# Side-chain swaps in a nanobody against a YtkA-like domain

The starting design is a nanobody that sits against strands and neighbouring loops of a YtkA-like domain-containing protein. All structures and binding changes here are computed by a model rather than measured.

Target sequence: MSDRTLMLTLAVATSLVGCSAEEARPMPEPQAVTSQAGGFHVQWQPSVAPLPLNESFDATLWLKTSADGTPIEGARLSIDCRMPAHRHGMLQEVEVTDEGQGRYRVLGLLCHMVGHWVLHVDLTRGAVTERAQFDLIVE

Starting nanobody: EVQLVESGGGLVQPGGSLRLSCAASGGSISSNAMGWFRQAPGKEREFVAAIIVSLGRTAYADSVKGRFTISADNSKNTAYLQMNSLKPEDTAVYYCAKSNGGDYADWGQGTLVTVSS

Computed backbone of the complex, before any changes:
Amino acid sequence: MSDRTLMLTLAVATSLVGCSAEEARPMPEPQAVTSQAGGFHVQWQPSVAPLPLNESFDATLWLKTSADGTPIEGARLSIDCRMPAHRHGMLQEVEVTDEGQGRYRVLGLLCHMVGHWVLHVDLTRGAVTERAQFDLIVE
Amino acid sequence: EVQLVESGGGLVQPGGSLRLSCAASGGSISSNAMGWFRQAPGKEREFVAAIIVSLGRTAYADSVKGRFTISADNSKNTAYLQMNSLKPEDTAVYYCAKSNGGDYADWGQGTLVTVSS
């Protein structure tokens, strides 16, 4: 009589890494440029890829002097994102936080149209402002 | 200064296809961005498509998305615009342009595309 009732327990094969959707996606590879006048080097890394259309996103910048690679701390930065084809920039201002060691967090970037954008990173030291630029695509 | 020369324009019937070419010299298409723009009679020049070759990224105006494809061939230093399912409203002079990191500073002479029955 003991062979009649074998309850089969269904093992849920949940070993798949389906939870990768809950984890932060790998950060996009940082891009790097030297400023137009050559005075500083900047890396930029957005918080998300691809860049979102008409949705705020954040980024990290790393600034260093070109001459010796010294991190630039306490920088006075102006960050804007512009469309060359449409002659206007972002519809909101960013917040920039100095995190030390040449690292800066930029909050509230917004690209409201599809197309080619240019990120302007302006560094002001005394009376001199120097620009670095990154080409971006919003799809 | 980068010199840009467009070719491939012509007369085509609605629903047809054309491929435009933009040969560059004096600078690499892999630096900064390449774009296609168009200007119809009596209208302002408008954005059509852009590519950043170094990132492999493209963008399109809504009016052409799904019908046009921008591409590049680094070995020929040439950008292309494949135009499919052409409509009369695509009639325009098409220009390629190269950005210098801030503006589209270098422009081709333009090539006329006419879409008409």
């Amino acid at each position: 009589m003991s062979d009649r009732t074998l309850m089969l327990t269904l093992a849920v094969a949940t070993s798949l890494v389906g939870c990768s959707a809950e984890e932060a996606r790998p950060m996009p590879e940082p891009q790097a440029v030297t400023s137009q006048a050559g005075g500083f080097h900047v890396q930029w890394q957005p918080s998300v890829a691809p860049l979102p259309l008409n949705e705020s996103f954040d980024a990290t910048l790393w600034l260093k002097t070109s001459a010796d690679g010294t991190p630039i701390e306490g920088a006075r930065l102006s960050i804007d994102c512009r469309m060359p084809a449409h002659r206007h920039g972002m519809l909101q201002e960013v917040e920039v936080t100095d995190e030390g060691q040449g690292r800066y967090r930029v909050l509230g970037l917004l690209c409201h149209m599809v197309g080619h954008w240019v990120l302007h990173v302006d560094l002001t030291r005394g009376a001199v402002t120097e620009r670095a630029q990154f080409d971006l695509i919003v799809e | 200064e980068v010199q840009l020369v467009e070719s491939g324009g012509g007369l085509v019937q609605p629903g047809g296809s054309l491929r435009l070419s933009c040969a560059a010299s004096g600078g690499s298409i892999s630096s900064n961005a390449m774009g296609w723009f168009r200007q119809a009679p009596g209208k302002e020049r408008e954005f059509v498509a852009a590519i950043i070759v170094s990132l492999g990224r493209t963008a399109y105006a809504d009016s052409v998305k799904g019908r046009f494809t921008i591409s590049a061939d680094n070995s020929k230093n040439t950008a292309y615009l494949q135009m499919n399912s052409l409509k009369p409203e695509d009639t325009a002079v098409y220009y390629c342009a190269k950005s210098n990191g801030g503006d589209y500073a270098d422009w081709g002479q333009g090539t006329l595309v006419t879409v008409s029955s």

Numbering is sequential along each chain and follows no antibody scheme. In CDR1, N32 hydrogen-bonds to target D135 and A33 rests on target H116. In CDR2, I52 lies along target D135, L136 and I137, L55 meets target Q31, and A59 covers target G115 and I137. Binder R57 leans on target I137 and forms a salt bridge with E139.

In CDR3, the G101 backbone hydrogen-bonds to target Q133, while Y104 fits against target P84 and H116, hydrogen-bonding to the histidine. Framework residues F37 and F47 meet target A85 and G115, respectively.

Each variant is compared with the parent sequence, the best design so far. Its swaps carry forward only if it improves on that parent.

1. A50Q+R57V+G101Y is predicted to bind far more weakly. Valine cannot keep R57's salt bridge to target E139, glutamine adds bulk beside target H116 and I137, and tyrosine replaces a flexible glycine. The model cannot place this variant reliably, so any of these could be responsible.

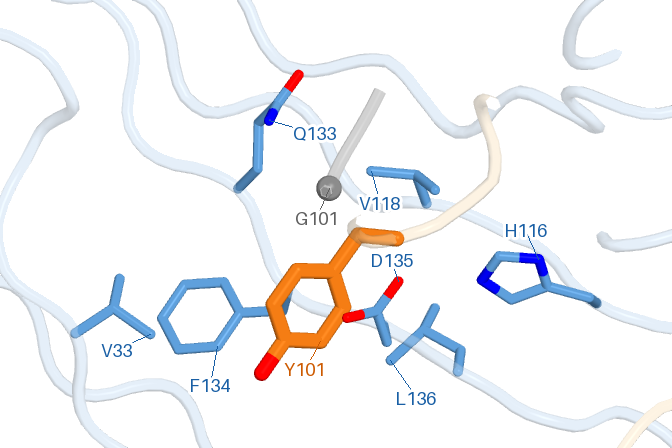
G101Y near target Q133 and D135, with the variant laid onto the parent's pose, the old side chain gray, the new one orange and target residues blue. Each close-up shows one of several predicted models, with close polar atoms joined by dashes; a bond that most other predictions lack is treated as absent in the text.

2. With G101S+G102H+Y104Q, the modelled interaction gets weaker. Binder Q104 only grazes target P84 and R87, giving up tyrosine's hold on H116, and S101 loses the backbone hydrogen bond to target Q133. Binder H102 finds no stable partner. New contacts, including binder D103 against target H120, apparently do not compensate.

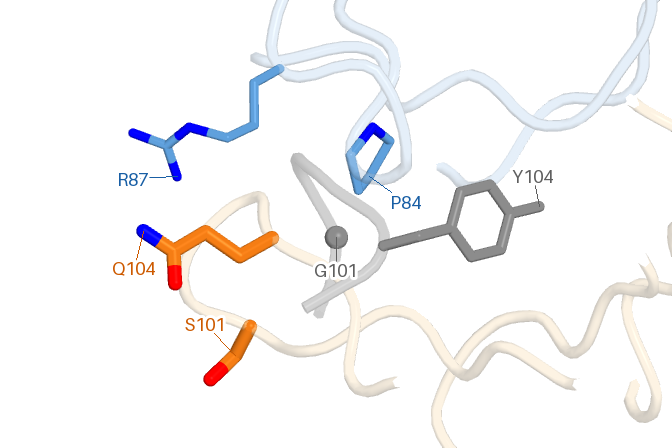
Y104Q and G101S with target P84 and R87, the parent laid onto the new pose.

3. N32Y+G102Y+Y104K is predicted to be strongly deleterious. No dependable binding geometry emerges. The swaps remove the side chains that hydrogen-bond to target D135 and H116, and a flexible, charged lysine is probably a poor substitute for a flat ring against target P84.

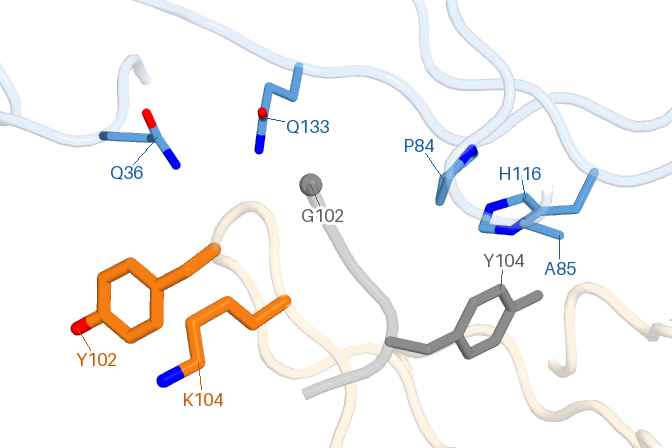
Y104K and G102Y laid onto the parent's pose, near target P84, H116 and Q133.

4. A59L+S99N+G102Q is inferior by the score. Leucine extends to target H116, asparagine meets target P84, and glutamine reaches target R82 and H120. However, the nanobody shifts, and its N32, A33 and F47 lose their respective contacts with target D135, H116 and G115. New contacts can come at the expense of an existing fit.

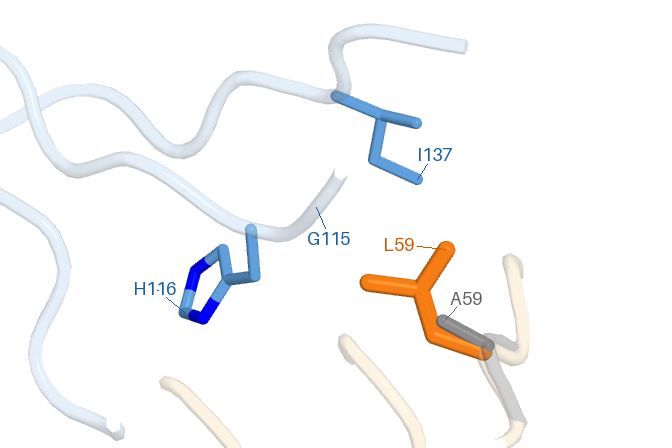
A59L beside target G115, H116 and I137, the parent laid onto the new pose.

5. L55Q+T58A+A105D is predicted to bind more tightly and becomes the parent sequence. Where leucine simply rested against target Q31, glutamine hydrogen-bonds to it and to the backbone of target D135. Binder position 58 stays peripheral and 105 has no lasting target contact, so the new amide is the likeliest contributor, though it is not tested alone.

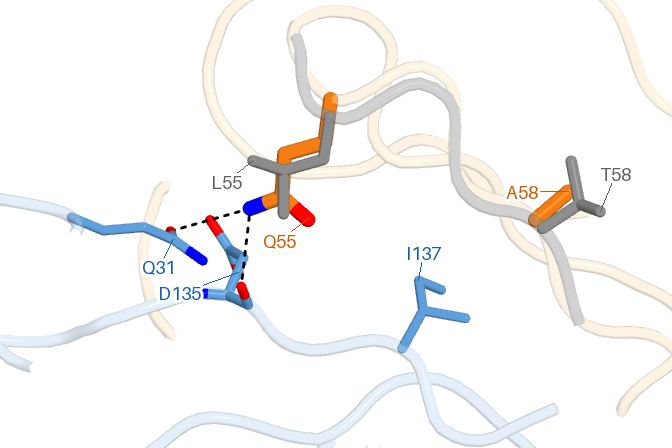
L55Q and T58A with target Q31, D135 and I137.

6. A58H+G102Y+D103F is predicted to be harmful. In the current parent, binder D103 forms a salt bridge with target R82. Phenylalanine trades this for contact with target R87, while tyrosine settles against target H120 and histidine stays at the margin. The charge pair may be worth more than the added aromatic contacts.

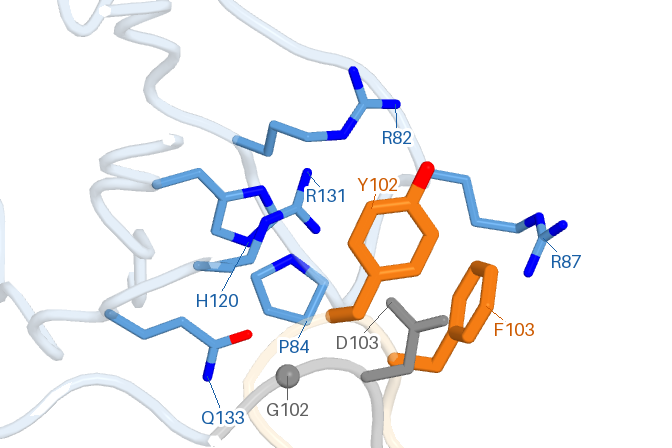
G102Y and D103F with target R82, R87 and H120.

7. A33F+G101R+Y104R makes the modelled interaction much weaker. Binder A33 and Y104 both lie against target H116 in the parent, so enlarging one and replacing the other's ring plausibly disrupts that patch. The variant's placement is too uncertain to confirm this.

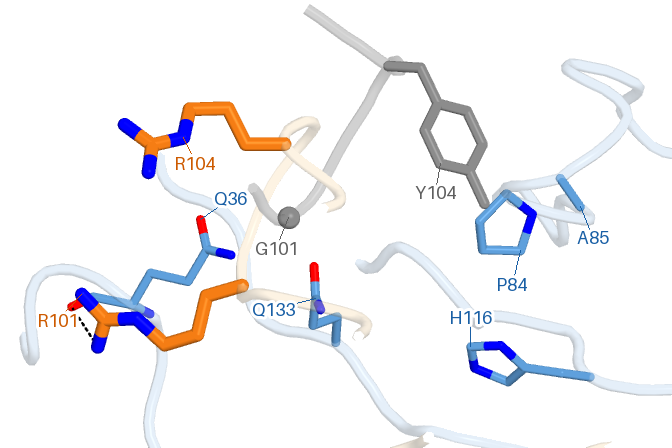
G101R and Y104R with target P84, H116 and Q133.

8. For I52V+G102L+D103Y, the prediction is weaker binding. The shorter valine no longer reaches target L136, tyrosine gives up the salt bridge to target R82, and leucine makes only glancing contacts. The hydrogen bond from binder N32 to target D135 also disappears, and the binder's G101 backbone switches from target Q133 to H120.

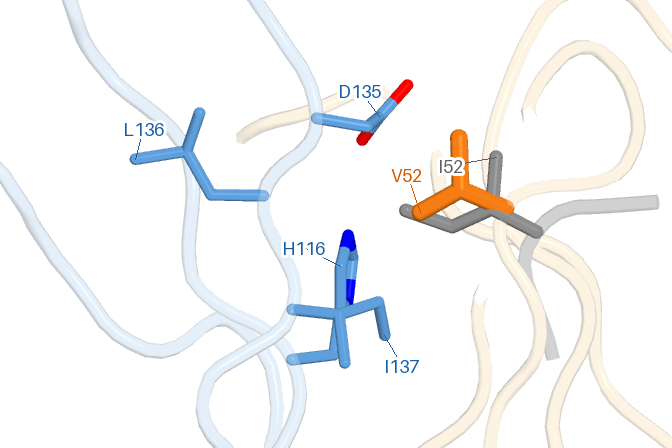
I52V beside target D135, L136 and I137.

9. G101Q+D103Y+Y104L is far inferior by the score. The model settles on no credible arrangement. Leucine is hydrophobic but cannot reproduce Y104's hydrogen bond to target H116, and the acid that pairs with target R82 is removed too. Either loss could matter, as could the bulk added at binder position 101.

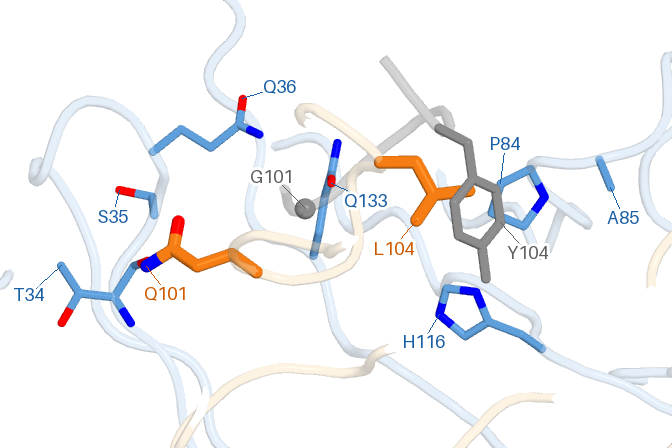
Y104L and G101Q with target Q36, P84, H116 and Q133.

10. R57F+G102I+Y104F is predicted to be very harmful. Binder F104 keeps the ring but lacks the hydroxyl suited to bonding with target H116. That hydroxyl cannot be singled out, because the variant also sacrifices the arginine paired with target E139 and a loop glycine, and it yields no trustworthy complex.

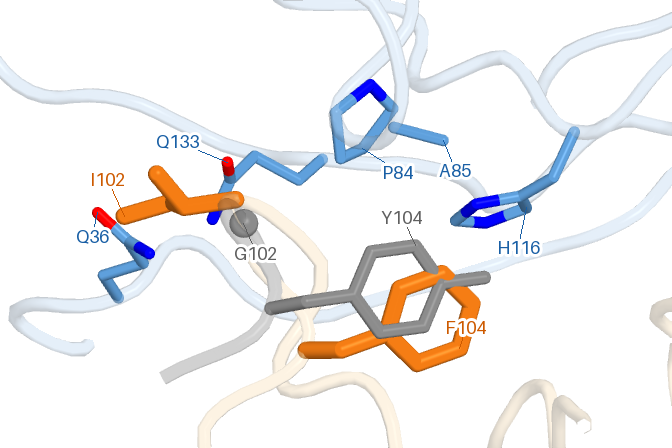
Y104F and G102I with target P84, A85, H116 and Q133.

11. With N32G+G56D+G101N, the modelled interaction gets stronger, and all three swaps carry forward. The contacts do not explain why. Binder G32 loses the hydrogen bond to target D135, N101 only brushes target Q36 and Q133 without the earlier backbone bond, and D56 has no consistent partner on the target.

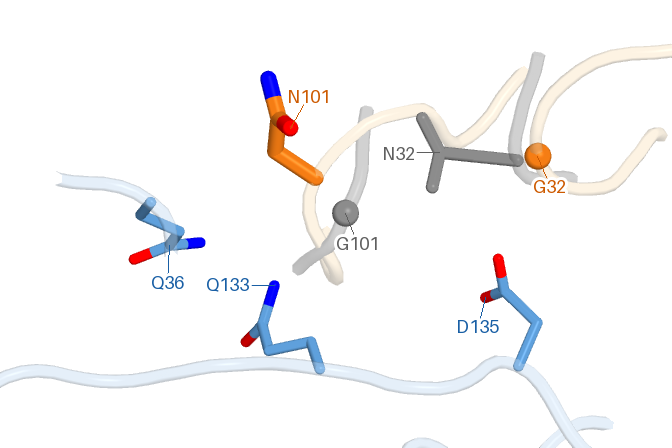
G101N and N32G with target Q36, Q133 and D135.

12. S99G+N101G+Y104D is predicted to bind much more weakly. Aspartate puts a short, charged group where a ring covered target P84 and H116, and the added glycines may leave CDR3 too flexible. Both ideas are inferences from the parent, since the variant's own position is unresolved.

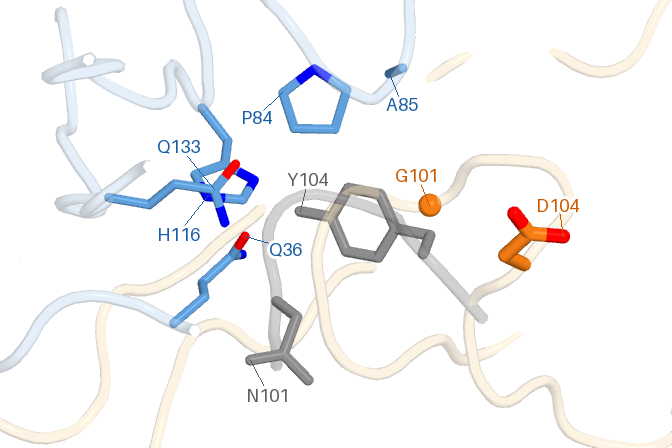
Y104D and N101G laid onto the parent's pose, near target Q36, P84 and H116.

13. A50E+D56G+A58V is predicted to be severely deleterious. No reliable complex is found, even though CDR3 is untouched. In the parent, binder A50 lies at the edge of contact with target H116 and I137, where a longer, charged glutamate may be hard to bury.

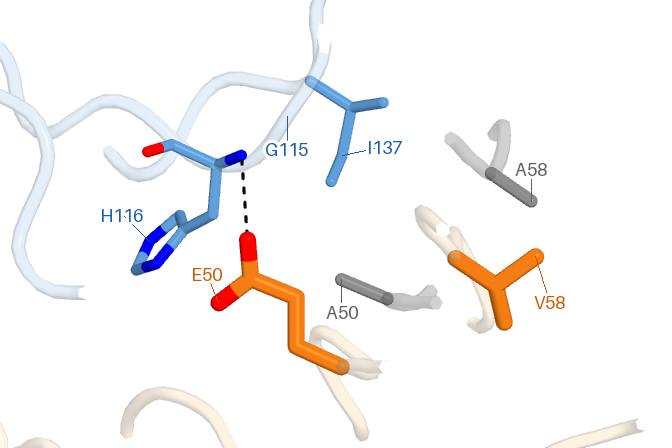
A50E and A58V with target G115, H116 and I137.

14. I52V+A58H+A59L leaves the modelled interaction far weaker. The variant cannot be positioned with confidence, but earlier ones offer clues. Binder V52 fell short of target L136 in variant 8, and binder L59 accompanied the shift in variant 4. Together they may spoil CDR2's fit around target I137.

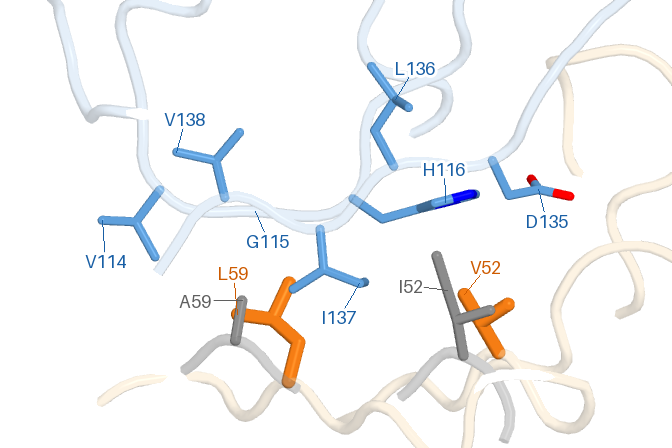
A59L and I52V with target G115, L136 and I137.

15. A58T+G102D+Y104D is much inferior by the score. The ring against target P84 and H116 is again removed, and again the binding geometry is uncertain. Binder positions 102 through 105 are now all aspartate, so charge repulsion may also distort the loop.

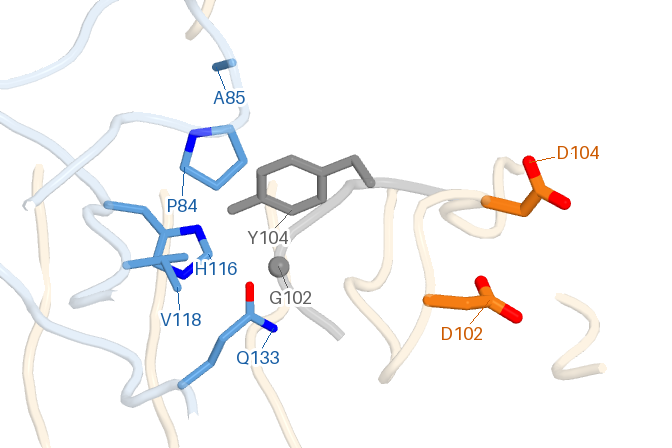
Y104D and G102D laid onto the parent's pose, near target P84, H116 and V118.

16. A33P+D56Q+A59L is predicted to be highly deleterious. Proline keeps contact with target H116, leucine reaches it too, and glutamine stays unengaged. Despite some gains elsewhere, binder Y104 loses its hydrogen bond to target H116, while binder F47 and I52 leave target G115 and L136, respectively. Crowding around the histidine is a plausible cause.

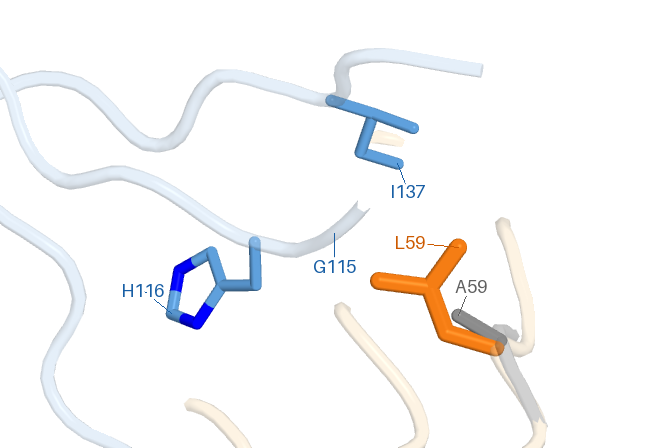
A59L with target G115, H116 and I137, the parent laid onto the new pose.

17. G32R+A50T+A58H is predicted to be beneficial, and its swaps are kept. Where glycine only skimmed target D135, arginine lies along Q133 and D135, hydrogen-bonding to the first and forming a salt bridge with the second. Threonine fits against target G115 and H116. Binder N101 gains a hydrogen bond to target Q36, and the binder's G102 backbone gains one to target Q133. Binder H58 remains peripheral, so arginine and threonine are the likelier contributors, though neither is isolated.

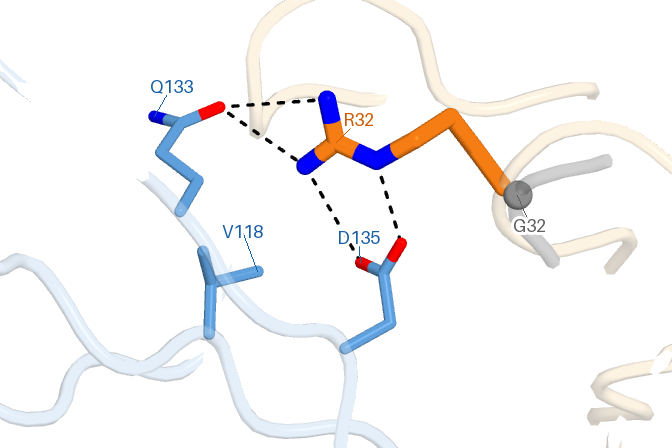
G32R beside target V118, Q133 and D135.

Variant 17 is the best design overall, with a confidently modelled interface and much tighter predicted binding than the start. It accumulates the changes from variants 5, 11 and 17, which amount to N32R+A50T+L55Q+G56D+T58H+G101N+A105D.

Final nanobody: EVQLVESGGGLVQPGGSLRLSCAASGGSISSRAMGWFRQAPGKEREFVATIIVSQDRHAYADSVKGRFTISADNSKNTAYLQMNSLKPEDTAVYYCAKSNNGDYDDWGQGTLVTVSS

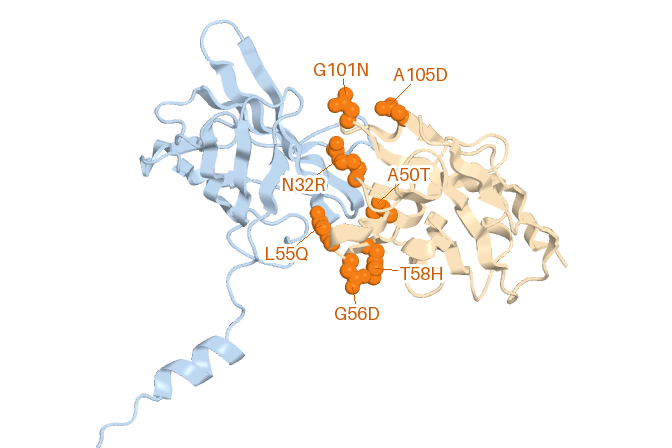
The whole final complex, with the target pale blue, the binder pale orange and side chains that differ from the start as orange spheres.

The predictions favor a binder that fits closely around target G115, H116 and I137. That means compact side chains at binder positions 33, 50 and 59, isoleucine at 52, and tyrosine at 104 to span target P84 and H116. Framework F37 and F47 add aromatic contacts, though neither is varied.

Around this core, the predictions favor matched polar partners: binder R32 for target Q133 and D135, binder R57 for target E139, binder Q55 for target Q31 and the D135 backbone, and binder N101 and G102 for the patch at target Q36 and Q133. Binder positions 56, 58 and 105 make little direct contact.

The predictions argue against leucine at binder position 59, long polar side chains at 50, aromatics in place of D103, and replacing R57, G102 or Y104. Every variant with such a change fares worse than its parent, although each carries other swaps that may share the blame.